The target, an SDR family NAD(P)-dependent oxidoreductase from Bacillales: MFQHISLDTEPEGIYVINNAGVLAPNGPIDQNKTEDMIENLQVNLIAPMVITSHFVKHTKHIKTDKRIMNISSASAKYLLPSQSCYSTSKAALDSFSKSISLEQADQPYPVKIAAVYPGVIDTQLQTEIRSVRKEDFPTVDQFIQLEKEGRLQSAEVTAHLLIDLLNSEEFGQPPVVENLVPISG

The starting design, a 71-residue minibinder: RRPLRLPPELANISPFVRAMLEYINELGVGPVRVRFPRDIPGIGLIIVDFYVDDDDGRRRRRPIIIAINDR

Predicted complex (target, then binder):
């Protein structure tokens, strides 16, 4: 997996951002398709876990600054009906991030890892959640109202906050970052 | 403002990932190098060579390598 990254010179750091995410399935549990639930877990949880395993294995002998940022969600902690699969996969990603943080703590060149809640961003996932029928997602009007009130954070502002966090000296502690704030310069 | 140069395979990345790449490109000493190796079945990693400081006191900065999983 990571053997194809050119290491002609020893890098200053090697960072991973696990950003892939699927919101589906959206709806009551009795209407969720099995294949959609499997895909949600594969993308949101299993891929970050496998990437982390390969990253640690491939970089174990490289003496550099190593970081993994997992894009999680407040949905991991603050639950809504009809989001059970998404919330479950993101809660598991938080737990995984904490577990790897503990395991790495006494390594000589540890991987610093954090799960990060990016906030309510004007993204394709938020457009998708607003498009779910009210019968399938009774709280959809709250998300439509957020968009109407201009309370969605821009993708650019969130991207800046995430990259600044990833580059910060404190990255990795805490292993779950629930509130993105500007990094003091 | 320097333009972000992407390989053709990344023409349709999400606005959020594009915003991250644009910011990394702005922060770097010069234009970032973005690669998309196709050797991992079902998992595509966007590879970015990122140099944080200009070369006022440093001539051969080693990059920070950033891998982004967006698929």
């Amino acid at each position: 997996m990571f053997q194809h990254i050119s290491l002609d010179t020893e890098p200053e750091g090697i960072y991973v951002i696990n950003n892939a995410g699927v919101l589906a399935p959206n709806g009551p549990i009795d209407q969720n398709k099995t294949e959609d639930m499997i895909e949600n877990l594969q993308v949101n949880l299993i891929a970050p876990m496998v990437i982390t395993s390969h990253f640690v294995k491939h970089t174990k002998h490289i003496k550099t600054d190593k970081r993994i940022m997992n894009i999680s969600s407040a949905s991991a902690k603050y639950l809504l009906p009809s989001q059970s699969c998404y919330s479950t996969s993101k809660a598991a990603l938080d737990s995984f991030s904490k577990s790897i943080s503990l395991e790495q703590a006494d390594q000589p060149y540890p991987v610093k890892i954090a799960a990060v809640y990016p906030g309510v961003i004007d993204t394709q996932l938020q457009t998708e959640i607003r498009s779910v029928r009210k019968e399938d997602f009774p709280t959809v009007d709250q998300f439509i109202q957020l968009e109407k009130e201009g309370r969605l954070q821009s993708a650019e502002v969130t991207a800046h906050l995430l990259i600044d966090l990833l580059n910060s000296e404190e990255f990795g502690q805490p292993p779950v970052v629930e509130n993105l704030v500007p990094i003091s310069g | 403002r320097r333009p972000l140069r992407l390989p053709p395979e990344l023409a349709n990345i999400s606005p959020f990932v594009r915003a991250m790449l644009e910011y990394i490109n702005e922060l770097g000493v010069g234009p970032v190098r973005v690669r998309f190796p196709r050797d991992i079945p079902g998992i595509g990693l966007i590879i970015v060579d990122f140099y944080v400081d200009d070369d006022d006191g440093r001539r051969r900065r080693r990059p920070i390598i950033i891998a982004i999983n967006d698929r």

The site had three parts. The binder's third strand paired with the target strand from Gly13 to Ile17 through backbone hydrogen bonds. Its first helix laid Phe16, Ala19, Met20, Tyr23 and Ile24 against the target helix spanning Ala155 to Asp164. Binder Asp39, Ile40, Ile43 and Leu45 met a patch formed by the target's N-terminus and Ile51.

All structures and binding effects here are model predictions, not experimental findings. Each variant made one change to the binder and was compared with the reference, the best design up to that point.

## Variant 1: Ile43Lys

Ile43, in the binder's second strand, rested against target Met1 and Ile51. Ile43Lys was predicted to be binding-neutral and was not kept. The lysine found no lasting partner, as might be expected of a charge beside hydrophobic residues. However, the binder repositioned, and its Val52, Arg60 and Arg61 reached target Glu12, which may have offset the loss.

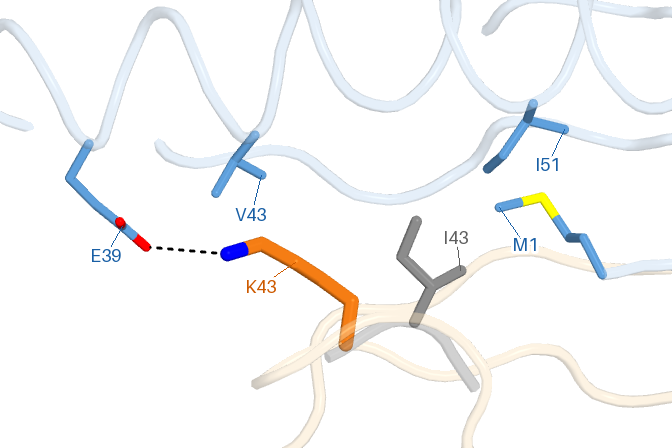
Ile43Lys near target Met1, Glu39, Val43 and Ile51, with the old side chain gray, the new one orange and target residues blue. Here and below, any dashes link polar atoms that lie close in one sampled model; some don't hold up in repeat predictions, and the text doesn't count them.

## Variant 2: Ile68Val

Ile68, in the third strand, lay against target Ile17. Shortening it to valine made the modelled binder bind the target no differently, and the reference stood. The binder settled into another position, where Val68 only grazed target Asn19 and Ala20. Binder Ile40 gained target Ile51 while Leu45 lost target Phe2, suggesting an even exchange.

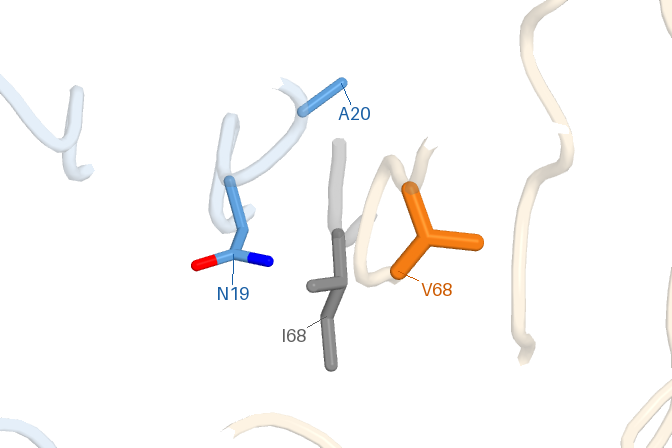
Ile68Val near target Asn19 and Ala20, with the old binder overlaid on the new pose.

## Variant 3: Leu27Gln

Leu27, in the first helix, made only glancing contact with target Ile163 and Asp164. Once glutamine was in the sequence, predicted affinity was lower, and the change was discarded. Gln27 had no consistent contact with the target, and binder Ile64 lost target Glu12. These small differences explain little, although leucine may have shielded the edge of the hydrophobic interface or steadied the binder's own helix.

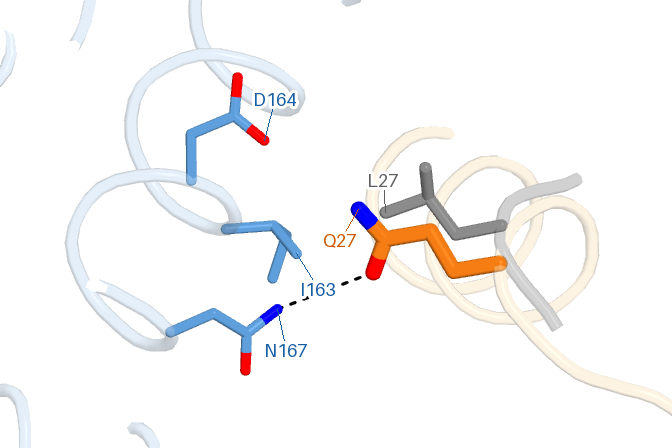
Leu27Gln near target Ile163, Asp164 and Asn167.

## Variant 4: Arg62Ile

Arg62, in the third strand, ran along target Thr9 to Glu12, hydrogen-bonding to the Glu10 backbone and forming a salt bridge with Glu12. Putting isoleucine there made computed binding tighter, and this variant became the reference.

Ile62 lay against target Glu12, Gly13 and Tyr15. The strand pairing slid by about two residues, so that binder Arg61 replaced Pro63 as the backbone partner of Glu12. Binder Pro37, Asp39 and Ile40 also gained target Met1, His54 and Ala47, respectively. A compact side chain probably suited the surface beside Tyr15 better than a long, charged one, though its effect cannot be separated from the wider rearrangement.

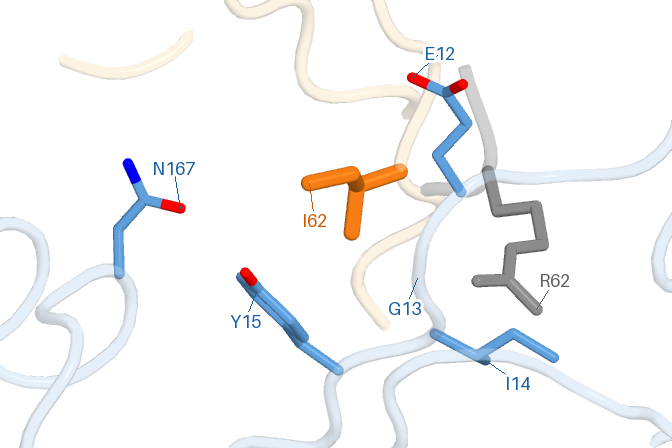
Arg62Ile near target Glu12, Gly13, Ile14 and Tyr15, with the old binder overlaid on the new pose.

## Variant 5: Arg33Phe

Arg33 sat in a binder loop and had no persistent partner on the target. With phenylalanine in place, the binder was expected to bind much the same, so arginine stayed. The ring also failed to engage the target, suggesting that this position lay outside the working interface.

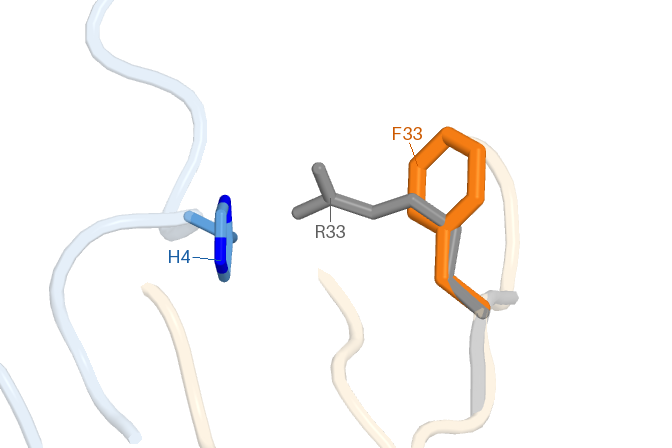
Arg33Phe, shown with target His4.

## Variant 6: Phe16Asn

Phe16, in the first helix, nestled among target Asn19, Thr158, Ala159 and Leu162. In the modelled complex, Phe16Asn was an affinity-neutral change, and it was not adopted. Asn16 touched target Thr123 instead, while binder Ala19 gained target Ala155. Despite its extensive contacts, the aromatic ring was apparently dispensable, perhaps because the rest of the helix held its place.

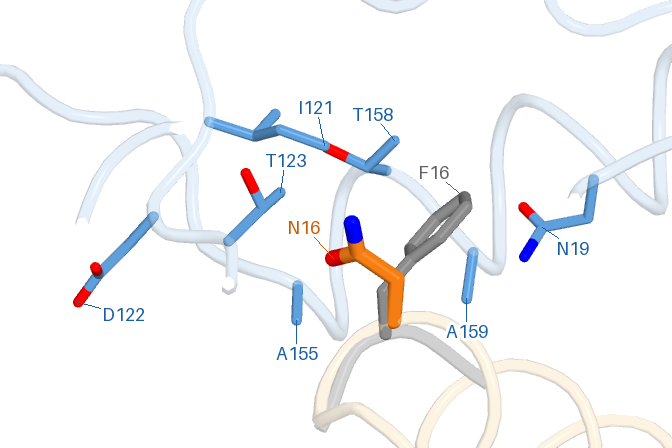
Phe16Asn near target Asn19, Ile121, Thr123, Ala155, Thr158 and Ala159.

## Variant 7: Ile66Leu

Ile66, in the third strand, leaned on target Ile17. Ile66Leu was computed to be neutral for binding, leaving the reference unchanged. Leucine kept that contact, and binder Phe16 and Phe50 picked up target Ala155 and Ile163, respectively. Either isomer seemed able to provide the hydrophobic cover.

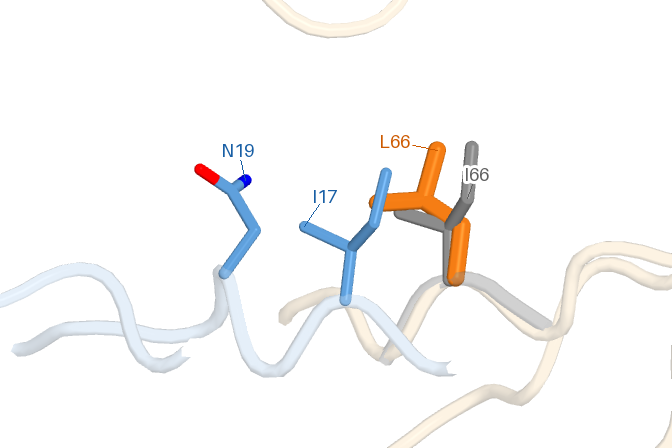
Ile66Leu near target Ile17 and Asn19.

## Variant 8: Arg61Phe

Arg61, in the third strand, hydrogen-bonded to target Thr9 and paired its backbone with Glu12. Phenylalanine made the binder no better or worse in the prediction and was not carried forward. The ring lay on target Thr9 and Pro11, the backbone bond survived, and binder Arg58 formed a salt bridge with Glu12. These contacts may have compensated for the lost hydrogen bonds.

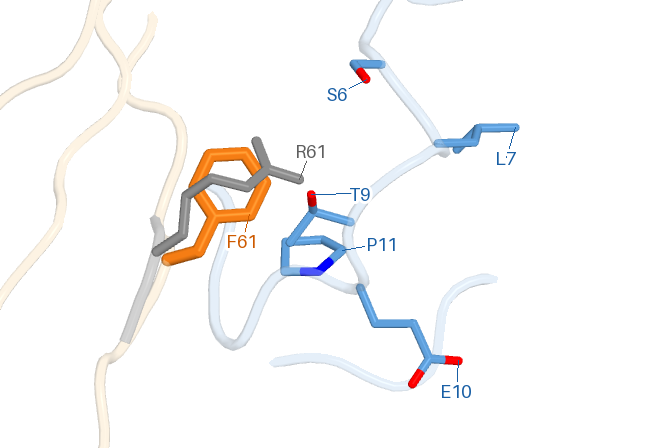
Arg61Phe near target Ser6, Leu7, Thr9, Glu10 and Pro11.

## Variant 9: Arg35Asp

Arg35, in the first strand, just brushed target His4. With aspartate in the sequence, predicted affinity was essentially unchanged, and the reference was retained. Asp35 made fuller contact with His4 but formed no hydrogen bond or salt bridge. Charge at this peripheral position therefore appeared to matter little.

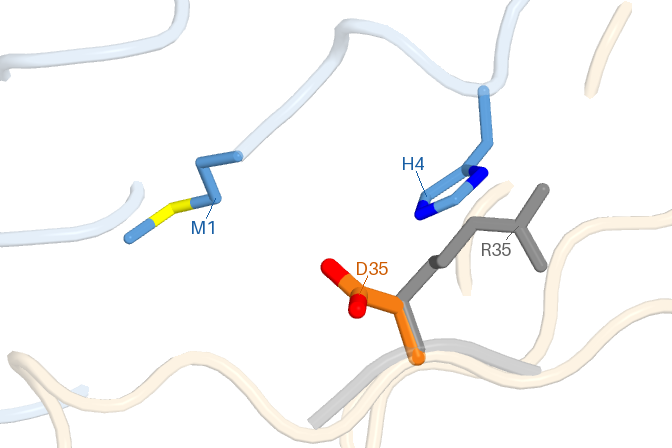
Arg35Asp near target Met1 and His4.

## Variant 10: Ile65Met

Ile65, in the middle of the paired strand, contacted target Phe2, Ile5 and Val16, while its backbone bonded to Tyr15 and Ile17. Introducing methionine left modelled binding no different, so isoleucine remained. Met65 preserved the backbone bonds and traded target Phe2 for Phe55. This hydrophobic pocket seemed to accommodate both branched and flexible nonpolar side chains.

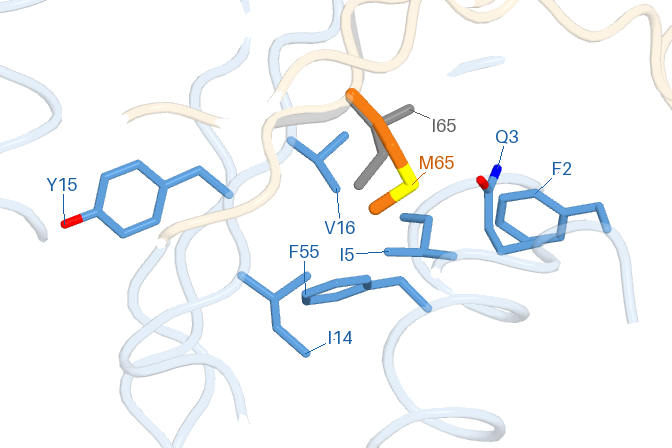
Ile65Met near target Phe2, Ile5, Tyr15, Val16 and Phe55.

## Variant 11: Ile68Trp

In the current reference, binder Ile68 only skimmed target Asn19 and Ala20. With tryptophan in place, the binder was predicted to bind about equally well, and the change was set aside. The large ring made just a faint contact with Ala20. Together with the earlier valine, this suggested that position 68 had no snug pocket to fill.

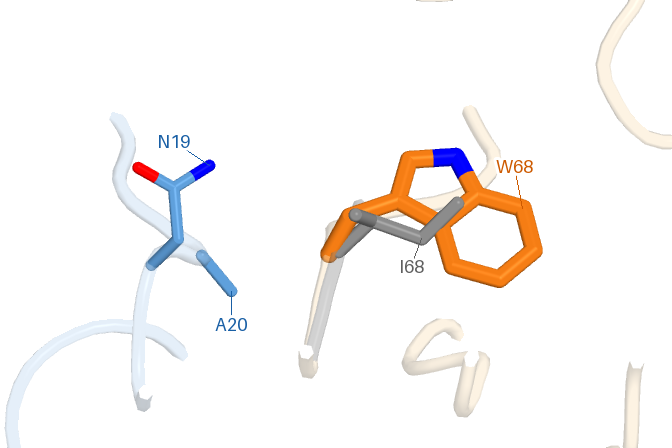
Ile68Trp near target Asn19 and Ala20.

## Variant 12: Pro37Arg

Pro37, in the first strand, sat against target Met1. For the computed complex, Pro37Arg was an affinity-enhancing change, and this variant became the reference.

Arg37 touched target Met1 and His4 only lightly. Binder Asp39 gave up its hydrogen bond to target His54 and met Met1, Phe16 regained target Ala155, and Ile40 and Phe50 lost target Ala47 and Tyr15, respectively. These contacts do not account for the gain. Proline restricts the backbone and lacks an amide hydrogen, so removing it may have eased the strand and the adjoining loop.

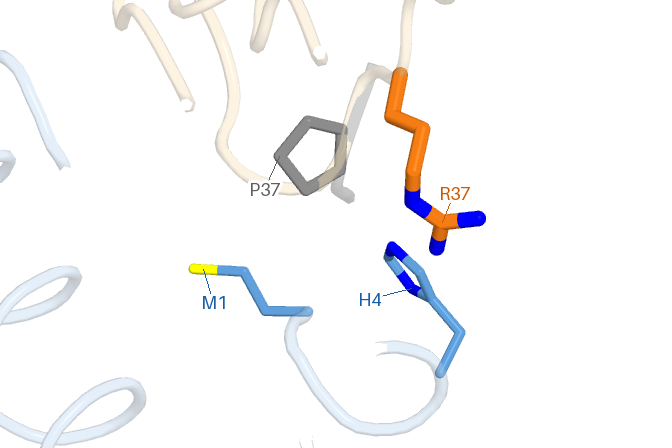
Pro37Arg near target Met1 and His4, with the old binder overlaid on the new pose.

## Variant 13: Ile62His

Binder Ile62 covered target Glu12, Gly13 and Tyr15. Ile62His was predicted to be binding-neutral and did not displace the reference. Histidine touched the same residues and added a hydrogen bond to the Gly13 backbone. Its tolerance suggested that strong hydrophobicity was unnecessary here, since both isoleucine and histidine are shorter than the original arginine and largely uncharged.

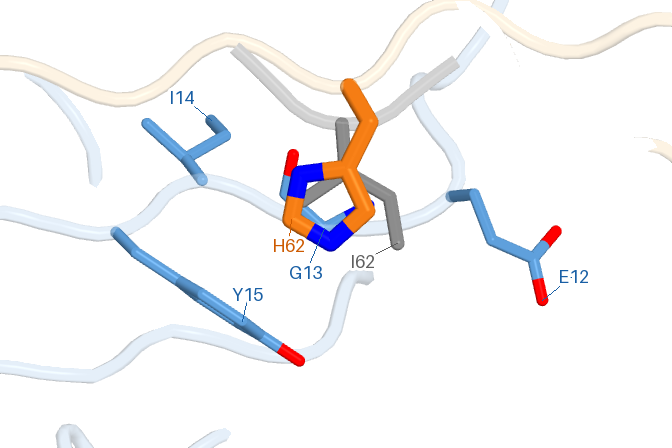
Ile62His near target Glu12, Gly13, Ile14 and Tyr15.

## Variant 14: Leu45Met

Leu45, in the second strand, contacted target Met1. Methionine made the modelled binder bind neither better nor worse and was not retained. Met45 reached target Ile51 instead, and binder Ala19 lost target Glu156. One nonpolar contact had probably replaced another of similar worth.

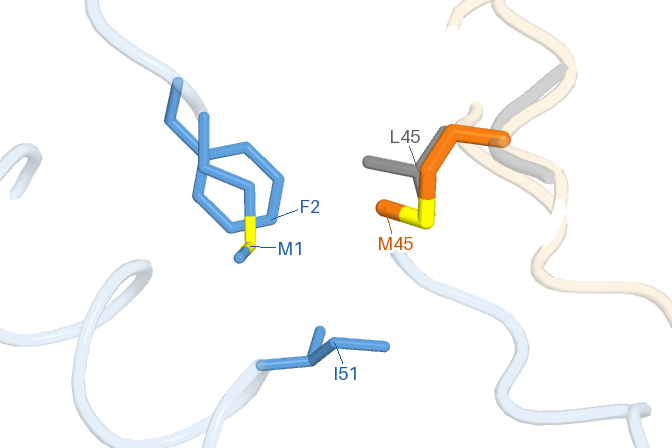
Leu45Met near target Met1, Phe2 and Ile51.

## Variant 15: Pro15Gly

Pro15, early in the first helix, lay at the fringe of target Ala155. Once glycine replaced it, computed affinity stayed about level, and so did not justify a new reference. Gly15 made the same marginal contact, while binder Arg61 gained a hydrogen bond to the target Ile5 backbone. The proline ring apparently contributed little.

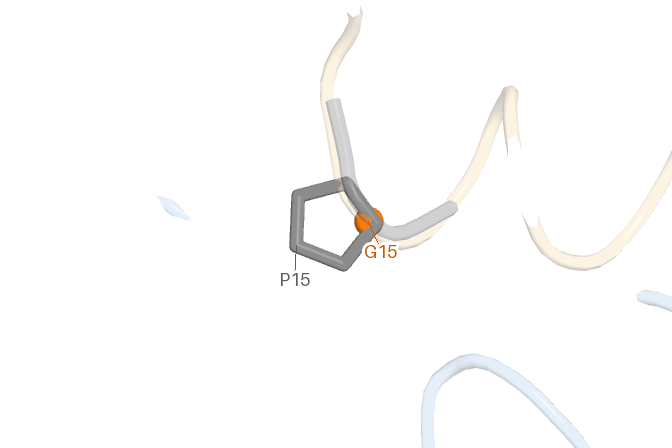
Pro15Gly, with no target residue close enough to be drawn.

## Variant 16: Arg60Ala

Arg60, in the third strand, lay alongside target Glu12 and formed a salt bridge with it. Trimming it to alanine made no appreciable difference to predicted binding, and arginine was kept. Ala60 still touched Glu12, though the ion pair was gone. Surface salt bridges often yield little because water competes for both charges, which may have applied here.

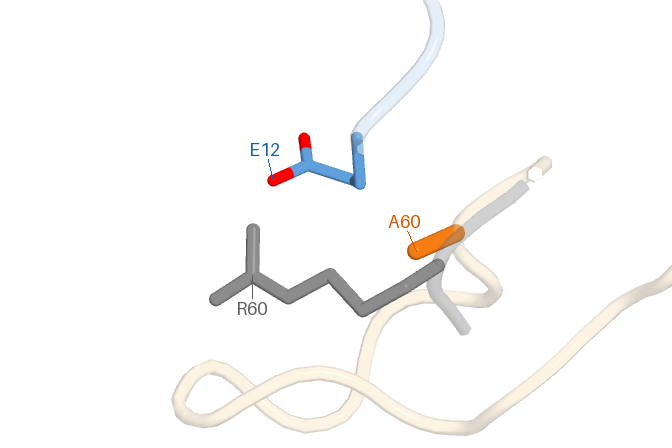
Arg60Ala near target Glu12.

## Variant 17: Ala19Ile

Binder Ala19, in the first helix, touched target Glu156. With isoleucine in place, the binder was expected to bind the target much as before, and the reference held. Ile19 extended the contact to target Ala155 and Ala159, but binder Phe16 lost target Asn19. The extra bulk may simply have redistributed packing along the helix.

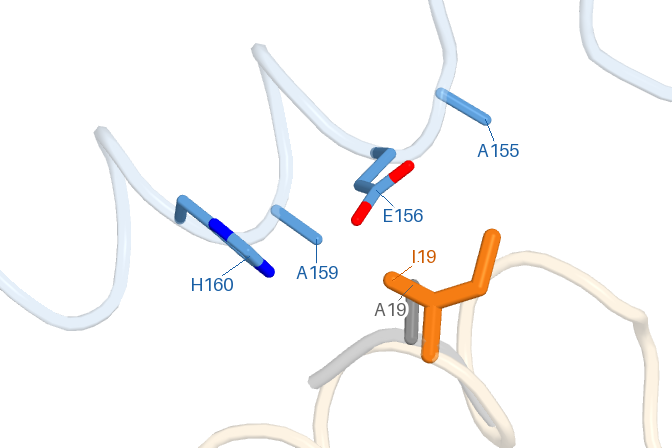
Ala19Ile near target Ala155, Glu156, Ala159 and His160.

## The final design

The best design combined Arg62Ile and Pro37Arg. It was predicted to bind far better than the starting design, and its interface was modelled with confidence.

Its sequence: RRPLRLPPELANISPFVRAMLEYINELGVGPVRVRFRRDIPGIGLIIVDFYVDDDDGRRRRIPIIIAINDR

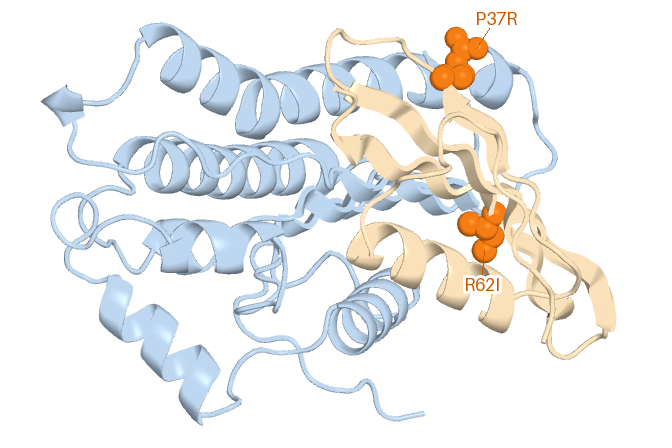
The whole final complex, with the target pale blue, the binder pale orange and the side chains changed by Arg62Ile and Pro37Arg as orange spheres.

## What the target wanted

The predictions favored an interface built on strand pairing, with the backbones of binder residues 61, 63, 65 and 67 bonded along target Glu12 to Ala20. Position 62 did better with a compact residue, isoleucine or histidine, than with arginine. Nonpolar side chains served at position 65, facing target Ile5 and Val16, and at positions 64 and 66, over target Tyr15 and Ile17, although no polar replacements were tried there.

On the helix, binder Met20, Tyr23 and Ile24 covered target Ile163 and its neighbours, with Tyr23 hydrogen-bonded to Asp164. These residues were never varied, so their importance was inferred from contacts alone. The predictions preferred leucine to glutamine at nearby position 27, yet tolerated asparagine at position 16. Beside the target's N-terminus, binder Ile40 and Leu45 supplied nonpolar contacts, and arginine was favored over proline at position 37.

The residues to avoid, by these predictions, were thus Gln27, Pro37 and Arg62 in the binder. Added bulk at positions 19, 33 and 68 brought no computed benefit, and the charges at positions 35, 60 and 61 could each be changed with little effect.